Interviewer: What surface does the binder cover?

Designer: A largely helical patch on the ATP-binding domain of a putative ATP-dependent RNA helicase from Heliothis virescens ascovirus 3e. Aromatic and aliphatic side chains lie among charged ones. Every statement about binding here rests on computed structures and outcomes, with no experimental measurement.

Interviewer: The target sequence is TTPRSPIDGIIVIHGVGTGKTLTAILAMINNITAGHDQGMKRGLVLTPNRAVMNSFRNELNCYYRSRFSDRHLNDFEIDRYLSKTFFFNTITAFANTVSRTSDVVLHKEWNATFVVIDEAHDLSVQGVDYPKINGFLKLLTSRKVILLTATPMRNNLSDLVPLHNLLMKL

The starting minibinder, our first template, is MDEQDMALYLGFLEEAAKDAQENKISKEEIKEALKKSRELLKEVEKKGYKKLVERVKEAIEVLEKKLKQ

Modelled complex:
């Protein structure tokens, strides 16, 4: 995805254990560093659990610290920027927050966000979280979405429809 | 630093400028961000990264204006 693309989302089918976290983080960073007027303003990573969330957070921290610590920015400056630019939550906790927040506030707070959803195949269309996450994404008139999944089709091709619907703006 | 690293670093400075406009950082922090921005400007001008030059100059202008208030 690019800052000017009319296509604002992709599905990334990943193998177990290697590369997916860094790949998603790099995509997010590249889209944020294109500038606030031409790119995304922030990143949001939604994961199935806290352990996965911490893996994303740790990888992001390592990426930035390896490039700037002790040369240009101290640890406080890096932490401040990262906490204001990158947000992490579990899918369920975020879905609950969305359901209790007005559409106007959600749009104002989250427009221009690069969204990563890990293990997106776990968002069942019959589950309580799917309509909340889908509705949230539809509120954003400027956004990019990456869905990470190891198993996009469990039973048949119709399993792709819920994932595709998350990427559609309507 | 290559162009991508300079863009990442500029992101920090642009957030500092935004914080300054919102009165979220001290004058001392504004001075430090301005110093770093001027140093970055020299580097991006030397390497000819025109889009980054414009962004750095804009951040500098914001920071300088807040120091005069």
């Amino acid at each position: 995805t690019t800052p000017r693309s009319p296509i604002d989302g992709i599905i990334v089918i990943h193998g177990v254990g290697t590369g997916k976290t860094l790949t998603a983080i790099l995509a997010m960073i590249n889209n944020i560093t294109a500038g606030h007027d031409q790119g995304m303003k922030r990143g949001l990573v939604l994961t199935p659990n806290r352990a996965v969330m911490n893996s994303f957070r740790n990888e992001l921290n390592c990426y930035y610290r390896s490039r700037f610590s002790d040369r240009h920015l101290n640890d406080f400056e890096i932490d401040r920027y990262l906490s204001k630019t990158f947000f992490f939550n579990t899918i369920t906790a975020f879905a609950n927050t969305v359901s209790r927040t007005s559409d106007v506030v959600l749009h104002k707070e989250w427009n221009a966000t690069f969204v990563v959803i890990d293990e997106a195949h776990d968002l069942s269309v019959q589950g309580v979280d799917y309509p909340k996450i889908n509705g949230f994404l539809k509120l954003l008139t400027s956004r990019k979405v990456i869905l990470l999944t190891a198993t996009p089709m469990r039973n048949n091709l119709s399993d792709l429809v819920p994932l595709h619907n998350l990427l559609m703006k309507l | 630093m290559d162009e991508q690293d300079m863009a990442l670093y500029l992101g920090f400075l642009e957030e500092a400028a935004k914080d300054a406009q919102e009165n979220k950082i001290s004058k001392e922090e504004i001075k430090e961000a301005l110093k770093k921005s001027r140093e970055l400007l020299k580097e991006v001008e030397k390497k000819g990264y025109k889009k980054l030059v414009e962004r750095v100059k804009e951040a500098i202008e914001v920071l300088e204006k807040k120091l005069k208030q």

How do they meet?

Designer: Mainly through the binder's first helix, where L8, Y9 and F12 lie against a patch that includes the target's Y64, F68, L73 and Y81. Each step changes the template, the best design so far, and is compared with it.

Interviewer: What happens with G11E + K36R?

Designer: Predicted affinity decreases sharply. In the template, K36 hydrogen-bonds to the backbone of target H72 and pairs with target E77, while G11 grazes target Y81. Arginine keeps the charge but alters the geometry, and glutamate adds bulk. The variant cannot be placed reliably, so its contacts are unknown.

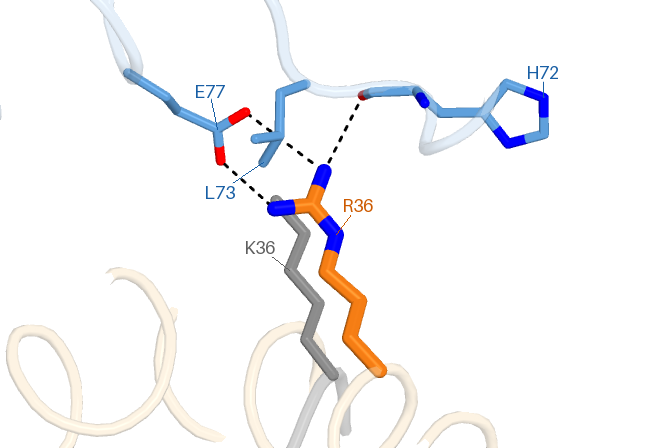
K36R beside target H72, L73 and E77, with the old side chain gray, the new one orange and the target's residues blue. Only one of the repeated predictions is pictured each time, with dashes for its possible hydrogen bonds; the description keeps to bonds found in a majority of the models.

Interviewer: And Q4S + R55H?

Designer: That is a poorer predicted binder. Q4 hydrogen-bonds to target N30, and R55 to the backbone of target T33. Both replacements are shorter and may not reach, though the variant's position is uncertain.

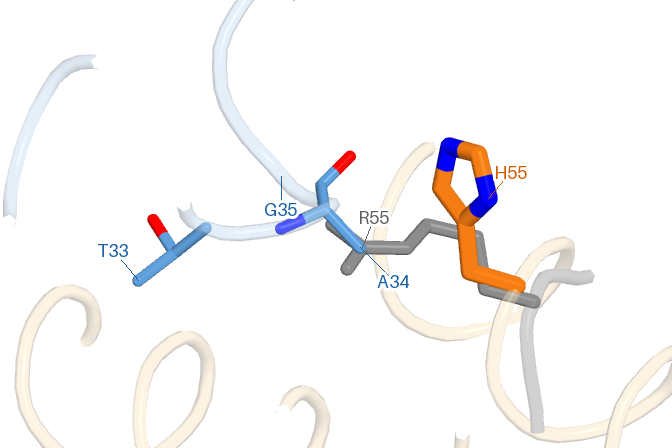
R55H with target T33, A34 and G35.

Interviewer: What about M1S + Y9L?

Designer: The calculation disfavors it. M1 rests against target H72, and Y9 against target F68, H72 and L73. Smaller side chains may cover less of that surface, but no dependable model confirms this.

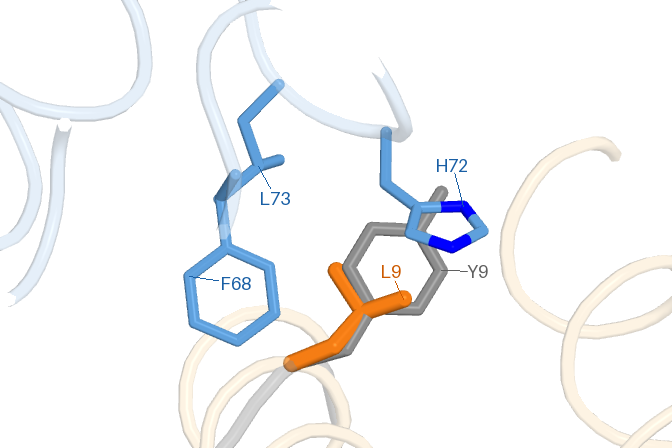
Y9L with target F68, H72 and L73.

Interviewer: How does L8V + E14M fare?

Designer: It is predicted to weaken binding greatly, leaving the arrangement unresolved. L8 nestles against target T33, Y64 and F68, whereas E14 only skims target H36. Valine may be too short, and it suits helices less well.

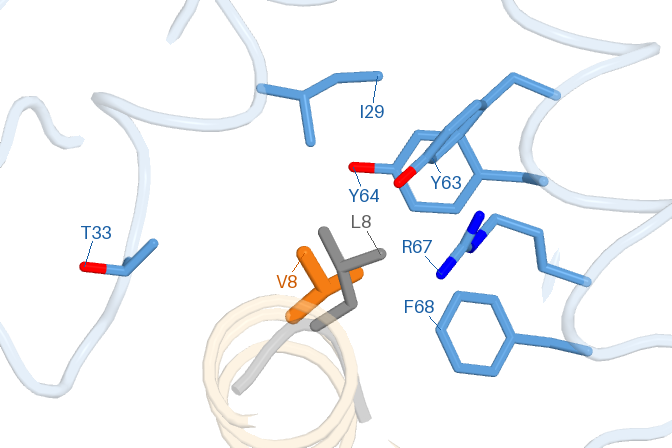
L8V near target T33, Y64 and F68.

Interviewer: And Y9H + F12V?

Designer: Predicted affinity decreases. F12 spans target Y64, F68, L73, I78 and Y81, next to the patch under Y9. Shrinking both could leave hydrophobic surface uncovered, an inference without a trustworthy structure behind it.

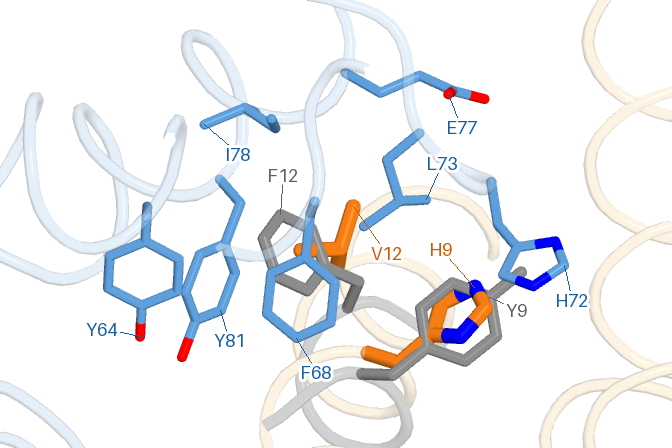
Y9H and F12V with target Y64, F68, H72, L73 and Y81.

Interviewer: What does F12Y + E14L do?

Designer: It gives a poorer predicted binder, with no settled placement. Tyrosine brings a hydroxyl into F12's oily surroundings, where it may lack a partner. Leucine removes a peripheral charge near target H36, which could also matter.

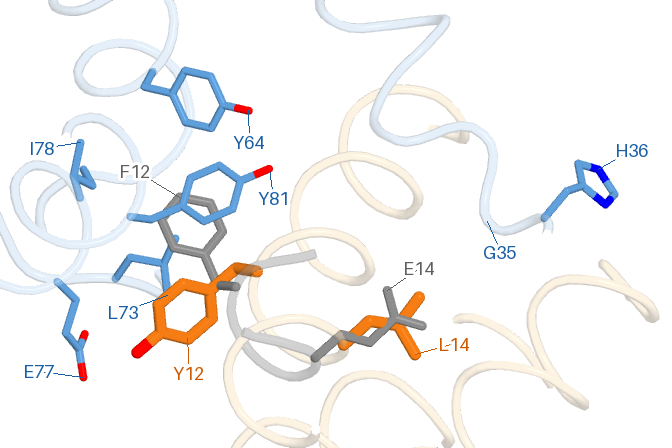
F12Y and E14L with target H36, Y64, L73 and Y81.

Interviewer: And M1Y + L8I?

Designer: The calculation strongly disfavors it and leaves the new contacts unclear. Isoleucine matches leucine's size but branches nearer the backbone, perhaps fitting badly against target Y64 and F68. A rigid ring replacing M1 beside target H72 could contribute too.

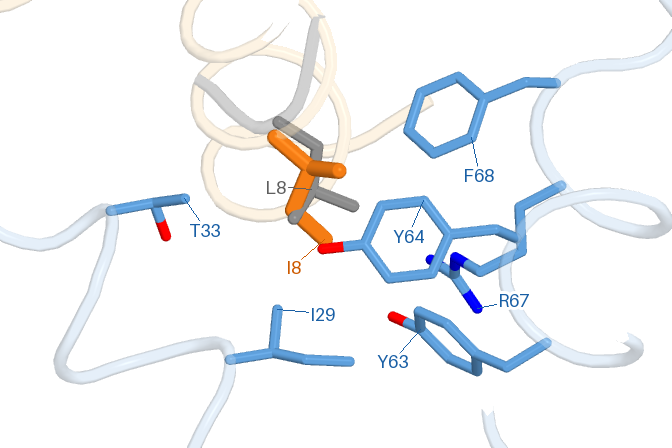
L8I near target T33, Y64 and F68.

Interviewer: What comes of M1I + F12V?

Designer: It is predicted to weaken binding, again without a credible complex. Both designs carrying V12 lose, consistent with valine being too small for the space between target Y64, L73 and Y81, but neither isolates it.

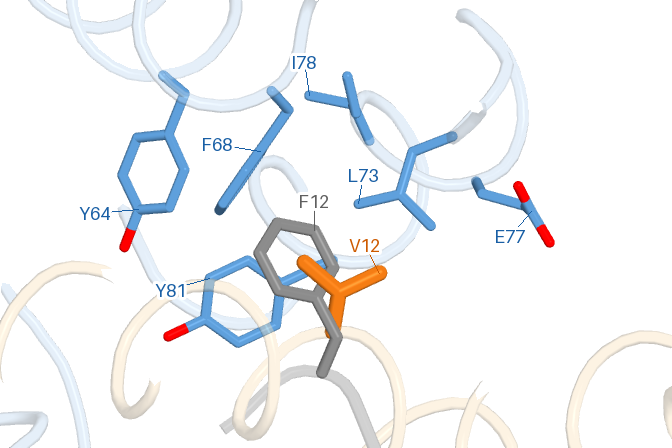
F12V with target Y64, F68, L73 and Y81.

Interviewer: How about D5W + R55Q?

Designer: Predicted affinity decreases steeply. Tryptophan cannot keep D5's salt bridge to target R67 and may crowd that spot. Glutamine may fall short of the target T33 backbone that R55 reaches. Where this variant sits is uncertain.

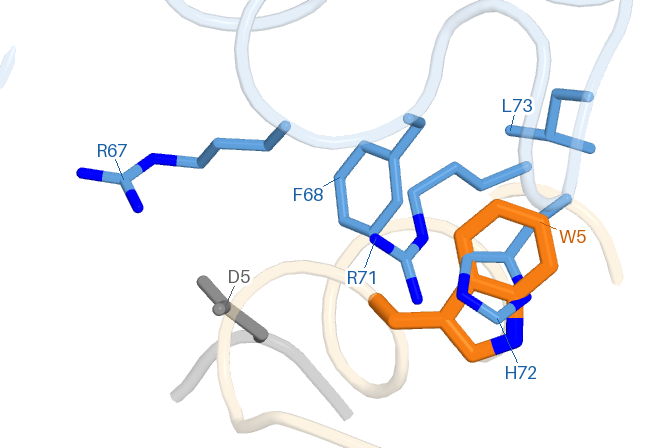
D5W, laid onto the earlier design's pose, near target R67, F68 and R71.

Interviewer: And A7M + L8W?

Designer: A much poorer predicted binder, with no reliable fit. A7 only brushes target T33, but L8 is closely surrounded, so tryptophan may be too bulky against target Y64 and F68.

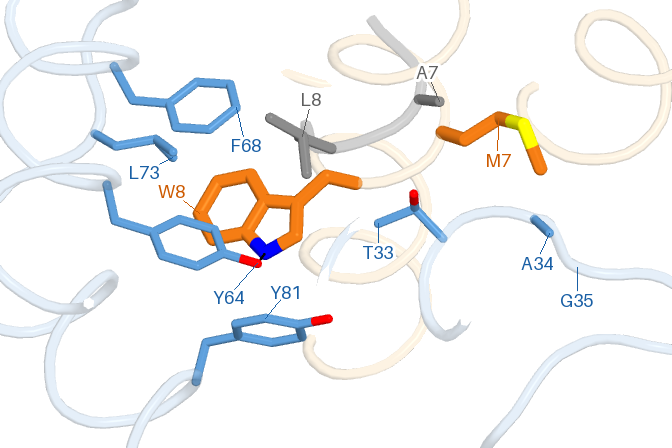
A7M and L8W with target T33, Y64 and F68.

Interviewer: What about Y9S + F12M?

Designer: It is heavily disfavored by the calculation. Both rings facing target F68 and L73 disappear, and serine offers little hydrophobic surface in return. That is a plausible cause, although the new contacts cannot be read.

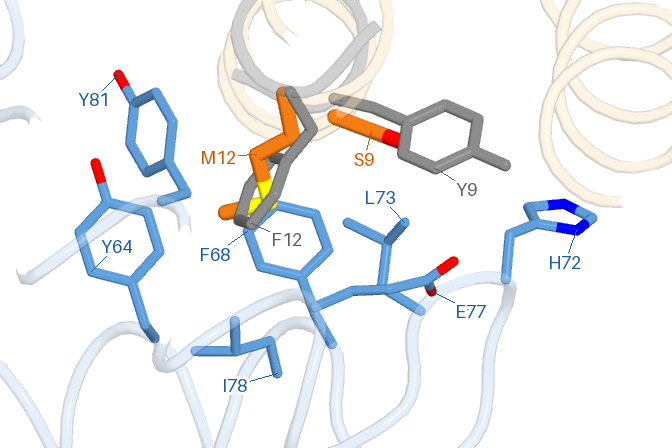
Y9S and F12M with target F68, H72, L73 and Y81.

Interviewer: And A7L + E15R?

Designer: Predicted affinity increases greatly, and this becomes the template. L7 grazes target T33 as alanine does, and R15 lies against target Y81 as glutamate does. Arginine may suit that aromatic face better, but neither change is isolated. Elsewhere, binder D2 gains a salt bridge to target R67, and K36 meets target L73. F12 gains target E77 while losing Y64, F68 and I78.

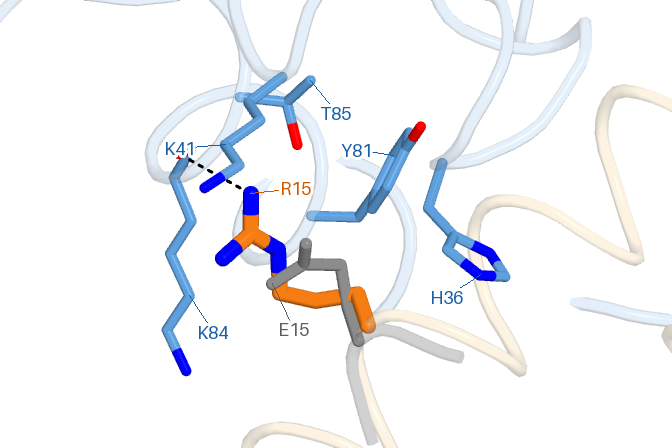
E15R near target Y81, K84 and T85.

Interviewer: From there, what does E29D + R55E do?

Designer: It is predicted to weaken binding considerably. In this template, E29 pairs with target R80, and R55 bonds to the backbone of target T33 and A34. Aspartate shortens the reach, and glutamate cannot donate hydrogen bonds to backbone carbonyls. Either could matter, as the variant's placement is unresolved.

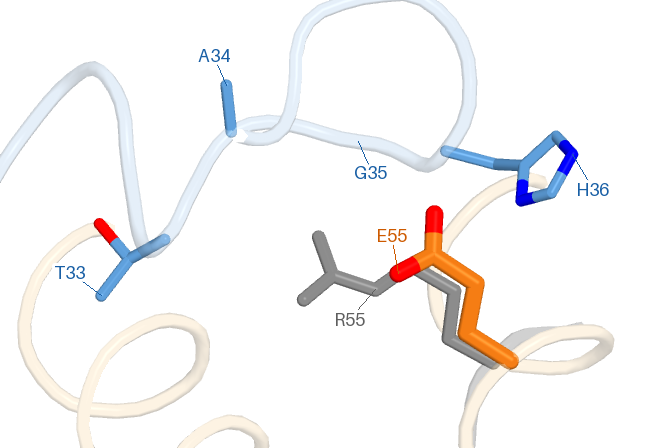
R55E with target T33, A34 and G35.

Interviewer: And Q4R + G11F?

Designer: The result is a far poorer predicted binder, with no dependable structure. Q4 here hydrogen-bonds to target N30 and Y63 and touches R67, which might repel an arginine. Phenylalanine at binder position 11 might crowd target Y81.

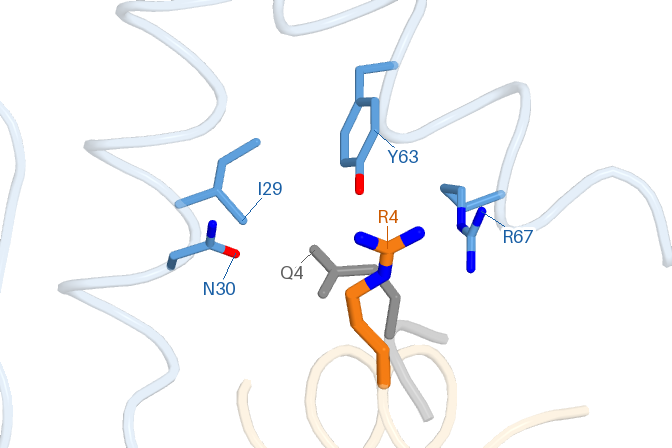
Q4R with target N30, Y63 and R67.

Interviewer: What about L8Y + K36Y?

Designer: Predicted affinity decreases markedly, and the fit is uncertain. L8 now lies against target Y63, Y64 and F68, where another ring may not fit. Tyrosine at binder position 36 also forfeits the salt bridge to target E77.

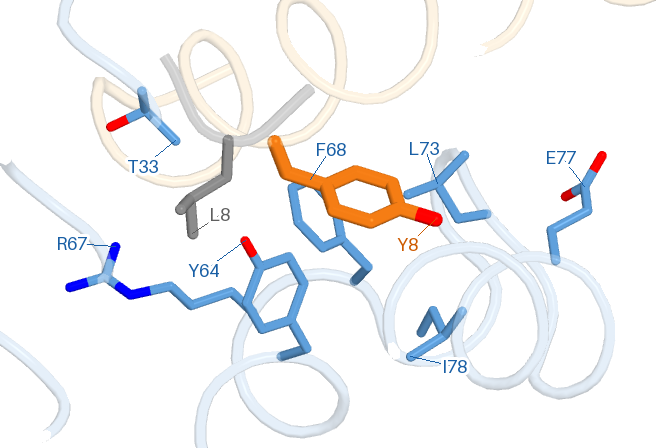
L8Y, laid onto the earlier design's pose, near target Y64, R67 and F68.

Interviewer: How does F12I + K51L fare?

Designer: The calculation disfavors it. I12 keeps target L73 and Y81 and trades E77 for Y64. Binder position 51 has no lasting target contact either way. Binder D2 loses its bridge to target R67, and K36 loses touch with target L73, which may explain the decline.

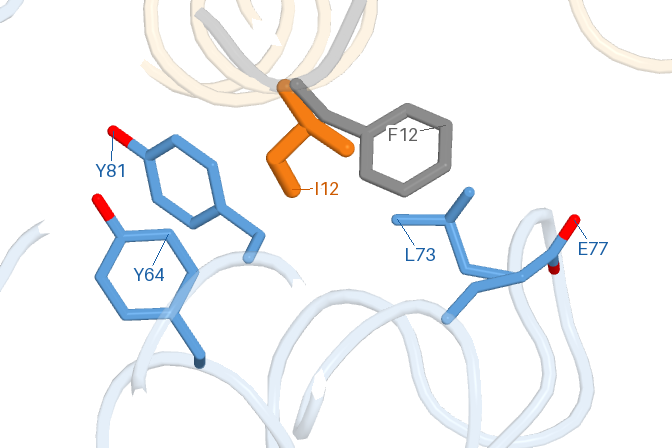
F12I with target Y64, L73, E77 and Y81.

Interviewer: And L7M + Y9M?

Designer: Predicted affinity is essentially unchanged, so the template stays. M7 sits more firmly against target T33, and M9 keeps tyrosine's partners, target F68, H72 and L73. A long hydrophobic side chain can apparently stand in for that ring, at least alongside M7.

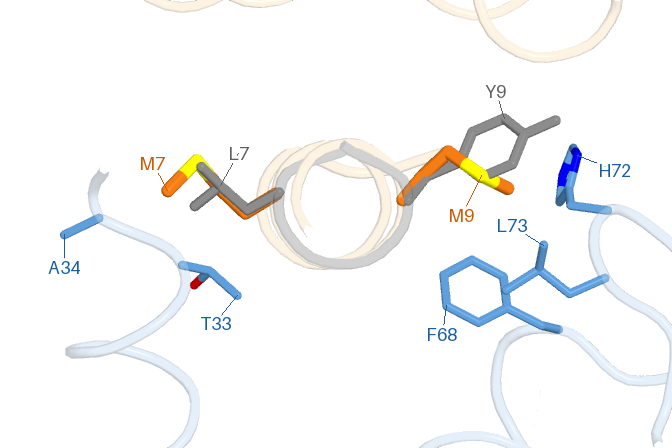
L7M and Y9M with target T33, F68, H72 and L73.

Interviewer: What happens with L8M + F12I?

Designer: It is a better predicted binder and becomes the template. M8 keeps target Y63, Y64 and F68 and adds I29 and R67. I12 keeps target L73, E77 and Y81 and adds Y64 and F68. Flexible, unbranched methionine may fit where shorter, branched or aromatic replacements struggle. Since F12I loses when paired with K51L, its value may depend on context.

Nearby, binder M1 moves from target H72 to R71, Q4 swaps its bond to target Y63 for one to T33, L7 settles against target T33, and Y9 leaves target H72.

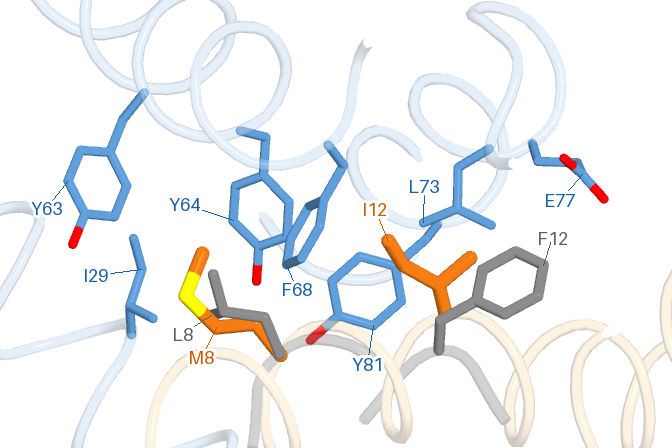
L8M and F12I with target I29, Y63, Y64, F68, L73 and Y81.

Interviewer: And D5G + G11P?

Designer: It is predicted to strengthen binding, so both changes are kept. G5 gives up the salt bridge to target R67, only skimming it and F68. P11 rests against target Y81, which glycine merely grazes, and binder R15 and D19 gain packing against target R80. Binder Q4 and L7 lose their hold on target T33, and M8 leaves target R67. Glycine and proline usually destabilize helices, so this is surprising. Proline's compact ring may suit target Y81, but the changes are not separated.

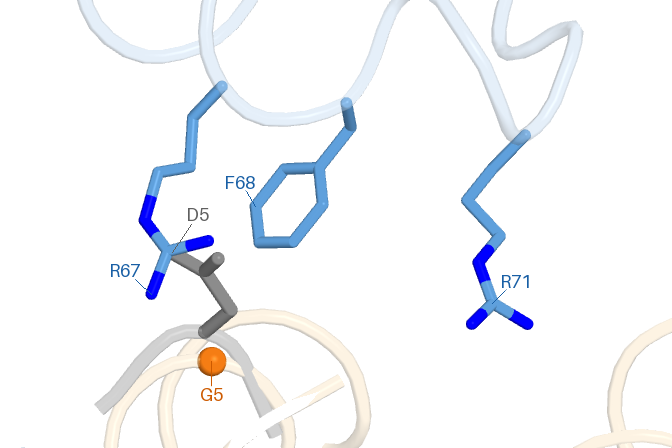
D5G with target R67, F68 and R71.

Interviewer: Which design is best overall?

Designer: That one, a far better predicted binder than the start, with a confidently modelled interface. It carries D5G + A7L + L8M + G11P + I12 in place of F12, along with E15R.

Its sequence is MDEQGMLMYLPILERAAKDAQENKISKEEIKEALKKSRELLKEVEKKGYKKLVERVKEAIEVLEKKLKQ

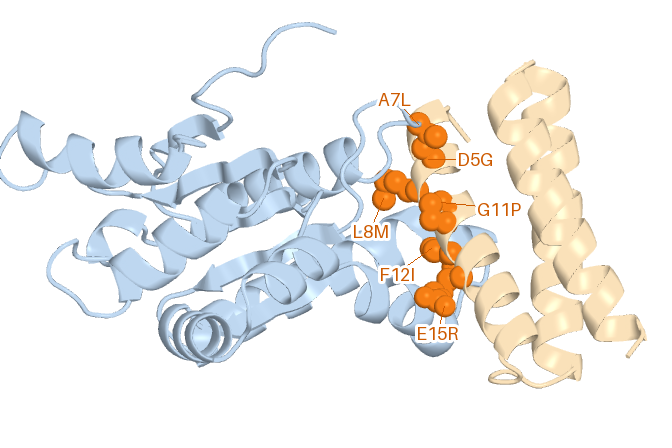
The whole final complex, with the target pale blue, the binder pale orange and side chains that differ from the start as orange spheres.

Interviewer: So what does this target want from a binder?

Designer: The predictions favor a hydrophobic face on the first helix. Flexible M8 covers target I29, Y63, Y64 and F68, while I12 covers target Y64, F68, L73 and Y81. Position 9 suits tyrosine, or perhaps methionine, against target F68 and L73. Compact P11 and long R15 meet target Y81.

Around that core, the favored design has polar partners: binder Q4 for target N30, D2 for target R67, D19 for target R80, E43 for target R71, and K36 for target E77 and the H72 backbone.

Because the changes come in pairs, the warnings are tentative. The predictions favor keeping binder Q4, K36 and R55, and avoiding rings, valine or isoleucine at position 8, valine at 12, small polar residues at 9, and large aromatics at 5 or 11.